# Refining a nanobody against a bacterial VOC family protein

A binding site made largely of β-strands poses a mixed chemical problem. Exposed backbone groups need hydrogen-bond partners, nonpolar side chains need cover, and the charges between them need either water or an opposite charge. The target here, a bacterial VOC family protein, presented such a site to a nanobody.

Target sequence: MSEPYKPDGFTRVTPFLTVAGAKNLLDFLTLVFDAEVIDRTEKPDGTLSYAALRIGDGNVELAEANERFGPMNSAVHIYVPDVDQTHKRAIENGGVQIHEPMEMDYGERGSAIRDPQGNHWYIATYRRA

Starting nanobody: DVQLQESGGGSVQAGGSLTLSCTASGLTTNYNLMGWYRQAPGKERELIATIYDDGRSGYKDSVQGRFIITRDNTGDNTKSTVTLQMNRLKPEDTAVYYCNTVDADTVEKTWGQGTRVTVSS

Predicted starting complex, target first:
């Protein structure tokens, strides 16, 4: 029998966010999206060199930027049960509003925020027509 | 710098239609989102429609189905025209309408001067 090709609890595609301030981003994702830490690695100086998080049925990985791998701004689309509530939590926890929740022409209620590390999050609640 | 100029405001009877236009210039890749806000007398400015540079759009519940936002970018992408077609207008749509854009990096908003829409019963 073949061995599993990926760890349990990971999807085949996982965003990997390299940022300045990875610990702060981890806190933001925990407070705003109910992220659960699966794995984390810290250097002796306290730098979060790596973390893997679960958000619902998906995953996000993050790492502190360094000379070799500088910070990158990323965009992530994330589905949540209640975009109005999640958007409010984002603003309360250091997110900056790009636009408030709106009825999008592709059939969902969506908003956009910038997290404290500069990534964009397109937060949506799918609504069946 | 980004400059926004609105036009198309005016007076119309309830049930009528108006088309607002906003011409934007000086756009860079940081300005991928544009929108329309409105401010009725004594009320706060509210976002009513928004549109990305690729045409994805969103509406506030109160105007969904009645208003249509569209966007036409120039070939060099430094200029854009955003249009708000307003149909089945109601007296509660009476407001000053403002075009806006947002810098994606700083999240700072740029506004036009506004155009007044009056809907009489």
């Amino acid at each position: 029998m073949s061995e599993p090709y990926k760890p349990d609890g990971f999807t085949r595609v996982t965003p990997f966010l390299t940022v300045a301030g990875a610990k702060n981003l981890l806190d933001f994702l925990t407070l705003v999206f109910d992220a659960e830490v699966i794995d984390r690695t810290e250097k002796p100086d306290g730098t979060l060199s790596y973390a893997a998080l679960r958000i619902g049925d998906g995953n996000v990985e993050l790492a502190e930027a360094n000379e070799r791998f500088g910070p990158m701004n990323s965009a992530v689309h994330i589905y949540v049960p209640d975009v109005d509530q999640t958007h409010k939590r984002a603003i309360e926890n250091g997110g900056v509003q790009i636009h408030e929740p709106m009825e999008m022409d592709y059939g969902e209620r969506g908003s956009a925020i910038r997290d404290p590390q500069g990534n964009h999050w397109y937060i949506a609640t799918y609504r069946r027509a | 710098d980004v400059q926004l100029q609105e036009s198309g405001g005016g007076s119309v009877q309830a049930g009528g239609s108006l088309t607002l236009s906003c011409t934007a210039s000086g756009l860079t890749t940081n300005y991928n989102l544009m929108g329309w806000y409105r401010q009725a007398p004594g009320k706060e400015r509210e976002l009513i429609a928004t549109i990305y540079d690729d045409g994805r759009s969103g509406y506030k519940d109160s105007v969904q189905g009645r208003f249509i936002i569209t966007r036409d970018n120039t070939g060099d992408n430094t200029k854009s025209t955003v249009t708000l077609q307003m149909n089945r207008l109601k007296p509660e749509d009476t407001a000053v309408y403002y075009c806006n854009t947002v810098d994606a990096d700083t999240v700072e908003k740029t506004w036009g001067q506004g155009t007044r829409v009056t809907v009489s019963s």

All structures and binding effects came from a computational model, and none was measured. Residues are numbered sequentially along each chain, not by an antibody scheme. Each candidate carried mutations in the nanobody and was compared with the parent sequence, the best design up to that point.

## 1. Tyr52→Phe + Ser57→Asn

In CDR2, Tyr52 hydrogen-bonded to target His99, while Ser57 bonded to target Asp105 through its backbone and side chain. The model rated this candidate far less likely to bind. It found no reliable binding pose, so the loss could not be traced to either mutation.

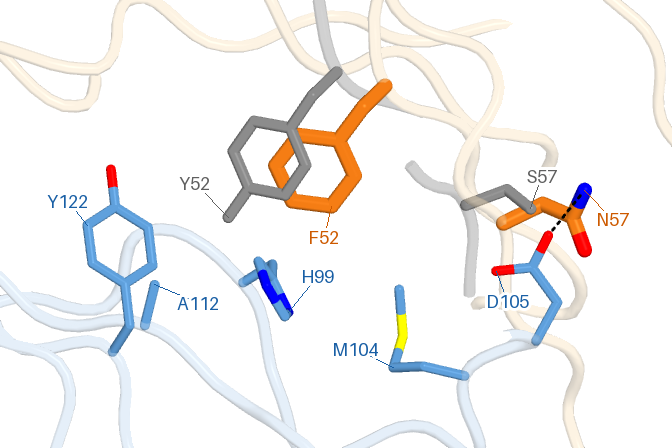
Tyr52→Phe and Ser57→Asn near target His99 and Asp105, with old side chains gray, new ones orange and target residues blue. Only one of the repeated predictions is pictured each time, with dashes for its possible hydrogen bonds; the text follows the consensus of the predictions, so the two can differ.

## 2. Leu33→Thr + Asp105→Ser

Leu33 in CDR1 rested against target His99, and the nanobody's Asp105, in CDR3, made a backbone hydrogen bond to target Arg114. The pair was computed to be strongly unfavorable. No dependable complex emerged to show why.

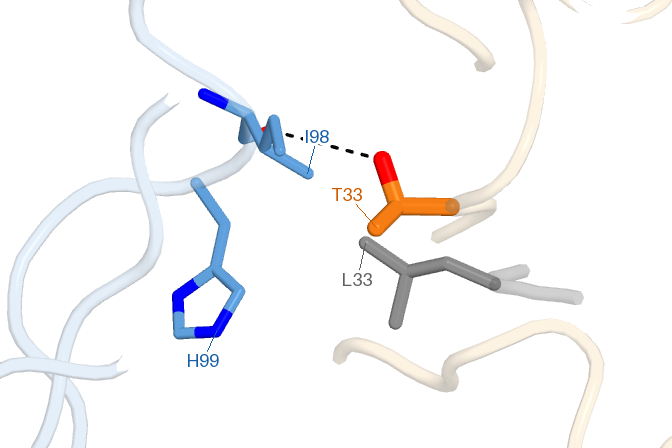
Leu33→Thr beside target Ile98 and His99.

## 3. Val102→Leu

Val102 in CDR3 only grazed target Ile98. This mutation was computed to be favorable and entered the parent sequence. Leucine packed against Ile98, probably because its extra carbon closed a gap between nonpolar surfaces, although nanobody Val107 lost its own contact with that residue.

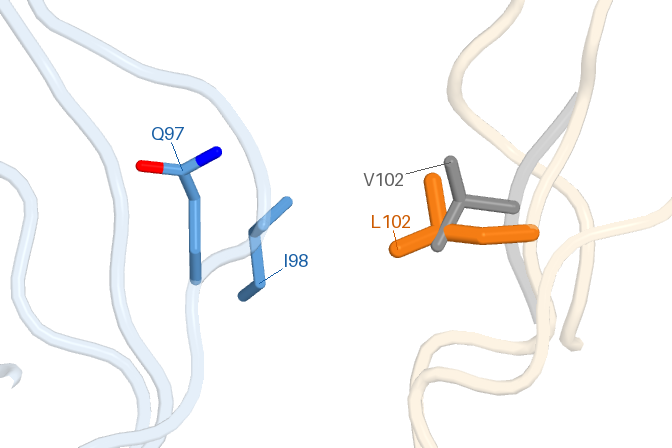
Val102→Leu beside target Gln97 and Ile98.

## 4. Tyr59→Asn

Tyr59 in CDR2 was hydrogen-bonded to target Glu103, backbone to backbone. By the model, asparagine made binding less likely. The bond survived, so the contacts did not explain the decline.

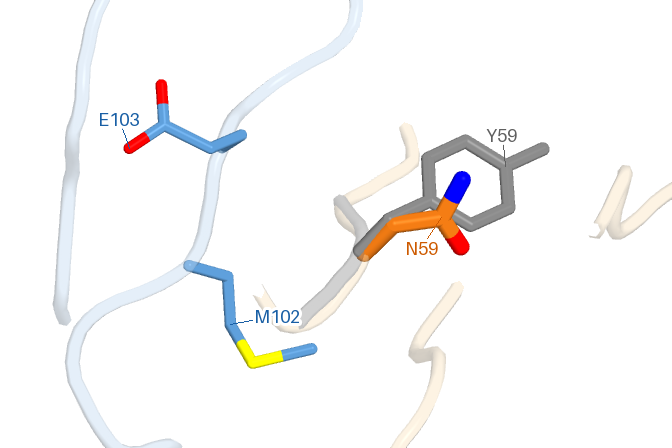
Tyr59→Asn beside target Met102 and Glu103.

## 5. Ser57→Tyr + Thr106→Asp

Ser57 hydrogen-bonded to target Asp105, and Thr106 in CDR3 brushed target Arg114. The computed effect was unfavorable. Tyr57 kept the backbone bonds but traded the side-chain bond for packing, while Asp106 formed no salt bridge with Arg114. Elsewhere, nanobody Val107 gained contact with Arg114, and nanobody Lys60 lost its salt bridge to target Glu100, a possible source of the penalty.

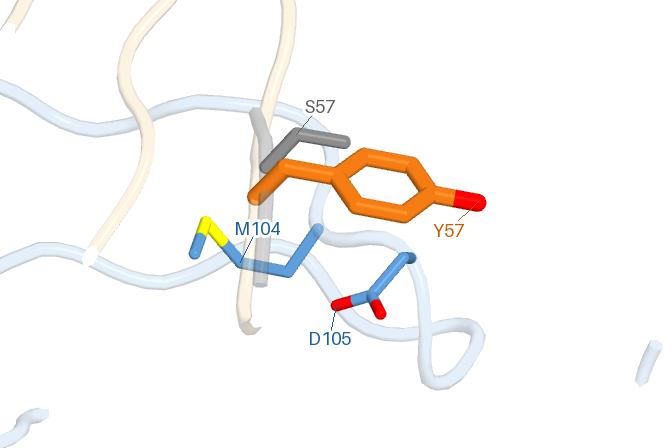
Ser57→Tyr beside target Met104 and Asp105.

## 6. Tyr31→Glu + Ser57→Ala

Tyr31 in CDR1 had no lasting target contact, whereas Ser57 bonded to target Asp105. The candidate was more likely to bind, by the model, and both mutations were carried forward. Glu31 also stayed out of steady contact, and Ala57 retained the backbone bonds. The serine hydroxyl thus appeared dispensable, though neither mutation could be credited alone.

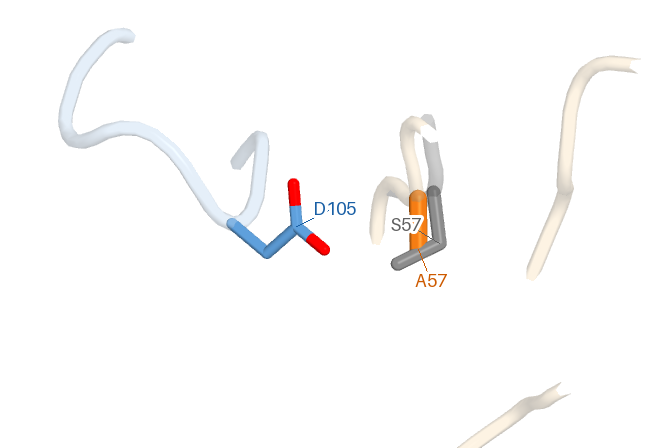
Ser57→Ala beside target Asp105.

## 7. Tyr52→Phe + Gly58→Ala

Tyr52 now lay against target His99 and Tyr122, still hydrogen-bonded to the histidine. Gly58 in CDR2 skimmed target Met102, Glu103 and Met104. Together the mutations were computed to be highly unfavorable. Phe52 kept the ring contacts, Ala58 packed against the methionines, and nanobody Leu33 reached target Ile98. The missing hydrogen bond may have outweighed this added packing, or the new methyl group may have crowded the interface.

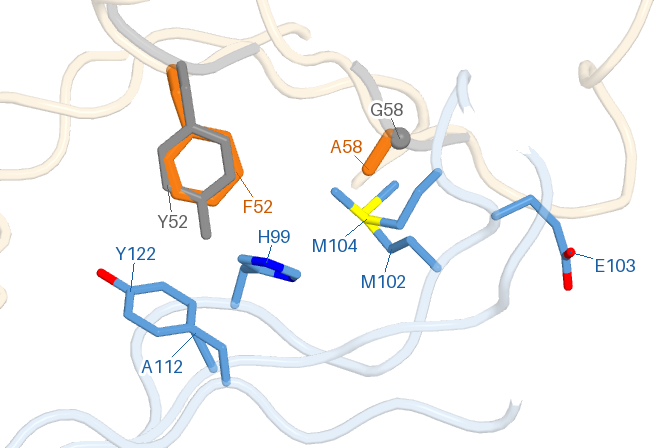
Tyr52→Phe and Gly58→Ala near target His99, Met102, Met104 and Tyr122.

## 8. Gly58→Trp + Tyr59→Arg

Gly58 lightly touched the target strand from Met102 to Met104, where Tyr59 paired with the Glu103 backbone. Binding became far less likely in the model, which gave no trustworthy pose. A bulky indole might have prevented the backbones from meeting, but arginine could also have contributed.

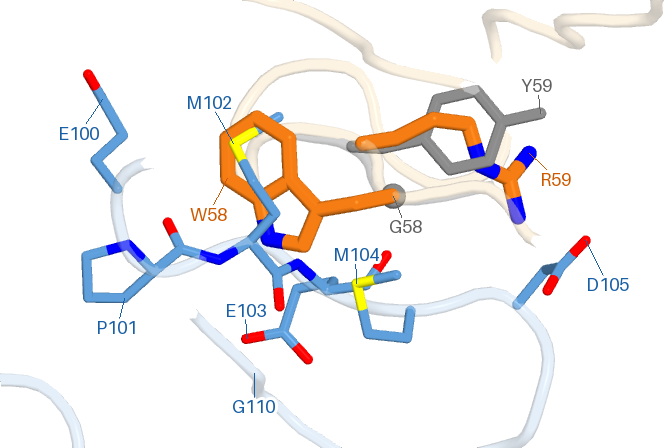
Gly58→Trp and Tyr59→Arg laid onto the parent's pose, near target Met102, Glu103 and Met104.

## 9. Tyr52→Phe + Tyr59→Phe

Tyr52 contacted target His99 and Tyr122, and Tyr59 bonded to the backbone of target Glu103. Removing both hydroxyls was computed to be very unfavorable. The ring packing and backbone bond remained, and nanobody Leu33 gained contact with target Ile98. The lost hydrogen bond to His99 was the likeliest cause, although this pair did not isolate it.

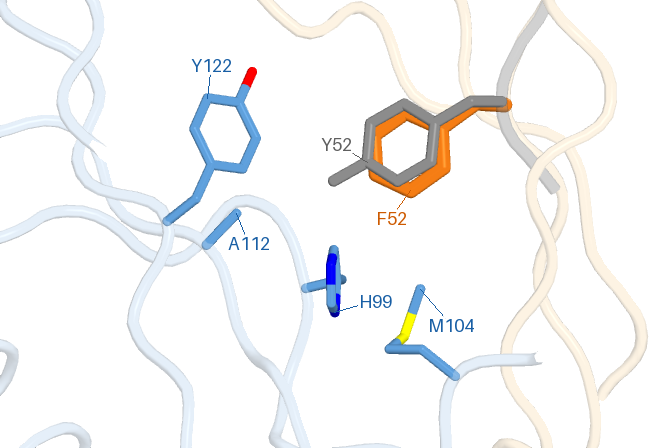
Tyr52→Phe near target His99 and Tyr122.

## 10. Arg56→Leu

Arg56 in CDR2 leaned on target Tyr106. The model judged the leucine candidate less likely to bind, even though it packed against both Tyr106 and target Met104. Arginine's positive charge may have better suited the aromatic ring and the neighboring target Asp105.

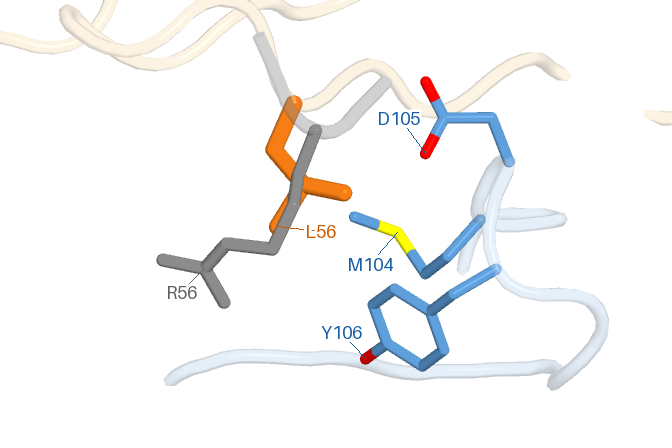
Arg56→Leu beside target Met104, Asp105 and Tyr106.

## 11. Tyr52→Asn + Asp105→Gln

Tyr52 engaged target His99 and Tyr122, while nanobody Asp105 made its backbone bond to target Arg114. The computed result was sharply unfavorable, and the nanobody could not be placed with confidence. Asparagine was plausibly too short to replace tyrosine, but glutamine's share remained unknown.

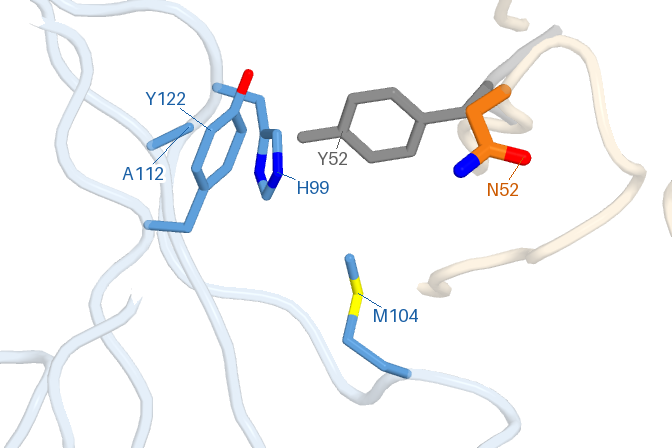
Tyr52→Asn near target His99 and Tyr122.

## 12. Leu33→Phe + Tyr52→Leu

Leu33 and Tyr52 both touched target His99, and Tyr52 also met target Tyr122. This candidate was much less likely to bind, by the model. Phe33 settled against target Ile98 and Tyr122, while Leu52 made no stable contact. Neither now engaged His99, which probably contributed to the loss.

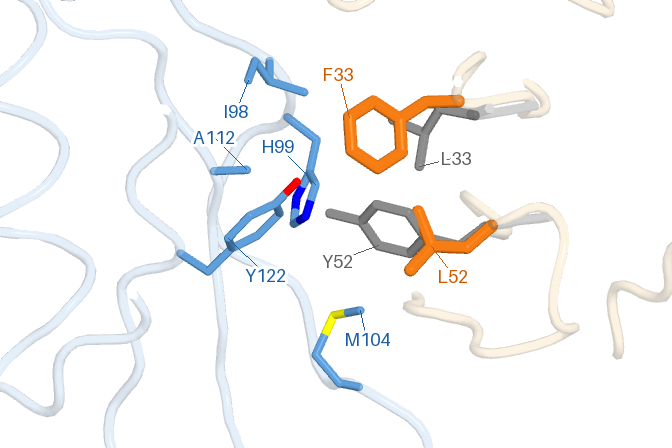
Leu33→Phe and Tyr52→Leu near target Ile98, His99 and Tyr122.

## 13. Ala104→Leu + Val107→Met

In CDR3, Ala104 made only glancing contact with target His120, and Val107 sat against target Val96. The pair was computed to be favorable and joined the parent sequence. Leu104 packed against target Ile98, Met107 spanned target Val96, Ile98 and Arg114, and nanobody Leu33 also reached Ile98. The longer side chains probably covered this nonpolar patch more fully, though their separate effects were untested.

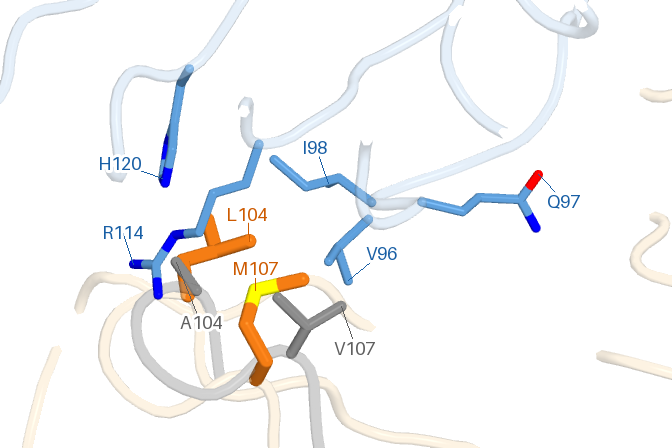
Ala104→Leu and Val107→Met near target Val96, Ile98, Arg114 and His120.

## 14. Leu33→Asn

Leu33 now packed against target Ile98 and His99. The modelled likelihood of binding was essentially unchanged, and the parent sequence kept leucine. Asn33 scarcely reached either residue, suggesting that this packing contributed little.

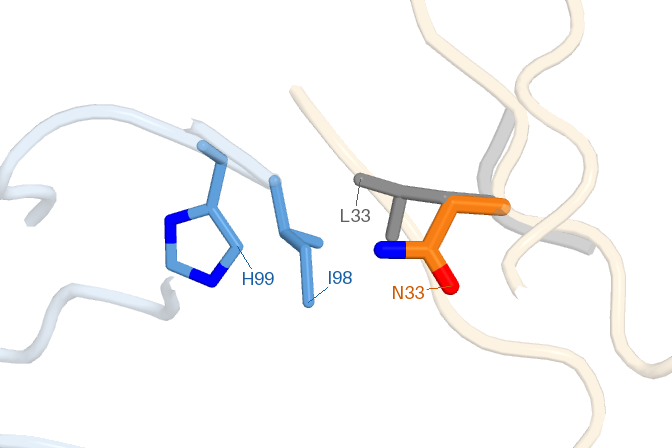
Leu33→Asn beside target Ile98 and His99.

## 15. Tyr52→Lys

Tyr52 hydrogen-bonded to target His99, with its ring against that residue and target Tyr122. The substitution was computed to be unfavorable. Lysine merely brushed target Tyr106 and Tyr122, and its flexible chain apparently replaced neither the ring nor the well-placed hydroxyl.

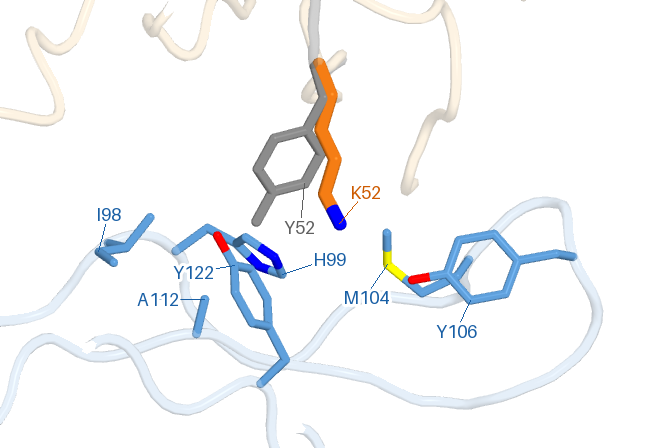
Tyr52→Lys near target His99, Tyr106 and Tyr122.

## 16. Tyr52→Gln + Tyr59→Arg

Tyr52 met target His99 and Tyr122, and Tyr59 paired with the backbone of target Glu103. In the model, this candidate was far less likely to bind. Arg59 preserved the backbone bond, but Gln52 had no persistent contact. Losing the tyrosine's interactions at position 52 probably mattered, although a cost from arginine could not be excluded.

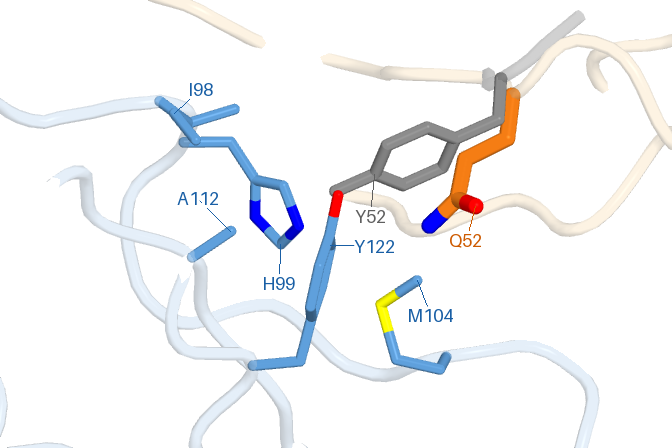
Tyr52→Gln near target His99 and Tyr122.

## The final design and what the target wants

The best design was candidate 13, which carried Tyr31→Glu + Ser57→Ala + Val102→Leu + Ala104→Leu + Val107→Met. By the model, it was far more likely to bind than the starting nanobody, and its interface was predicted with confidence.

Final sequence: DVQLQESGGGSVQAGGSLTLSCTASGLTTNENLMGWYRQAPGKERELIATIYDDGRAGYKDSVQGRFIITRDNTGDNTKSTVTLQMNRLKPEDTAVYYCNTLDLDTMEKTWGQGTRVTVSS

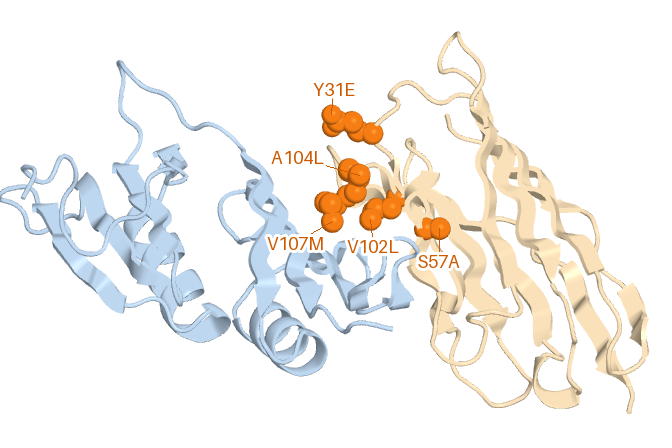
The final complex, with the target pale blue, the nanobody pale orange and the mutated side chains as orange spheres.

The predictions favored longer nonpolar side chains in CDR3: leucines at 102 and 104 against target Ile98, and methionine at 107 across target Val96, Ile98 and Arg114. In CDR2 they favored tyrosine at 52, which offered target His99 both a ring and a hydrogen bond. Every candidate that replaced it fared worse, although only lysine was tested alone.

Nanobody positions 57 and 59 bonded through their backbones to target Asp105 and Glu103, yet their side chains still seemed to matter, with a small residue preferred at 57 and tyrosine at 59. Arginine was favored over leucine at 56, beside target Tyr106. The untested framework residues Leu47, Lys60 and Asp61 added packing against target Glu100 and Met102 and salt bridges to target Glu100 and Arg109.

While nanobody position 33 tolerated asparagine, the predictions argued against replacing Tyr52 and, less certainly, against enlarging Gly58 or adding bulk at 57. Extra packing did not help in candidates that also gave up the His99 hydrogen bond or the charge of Arg56.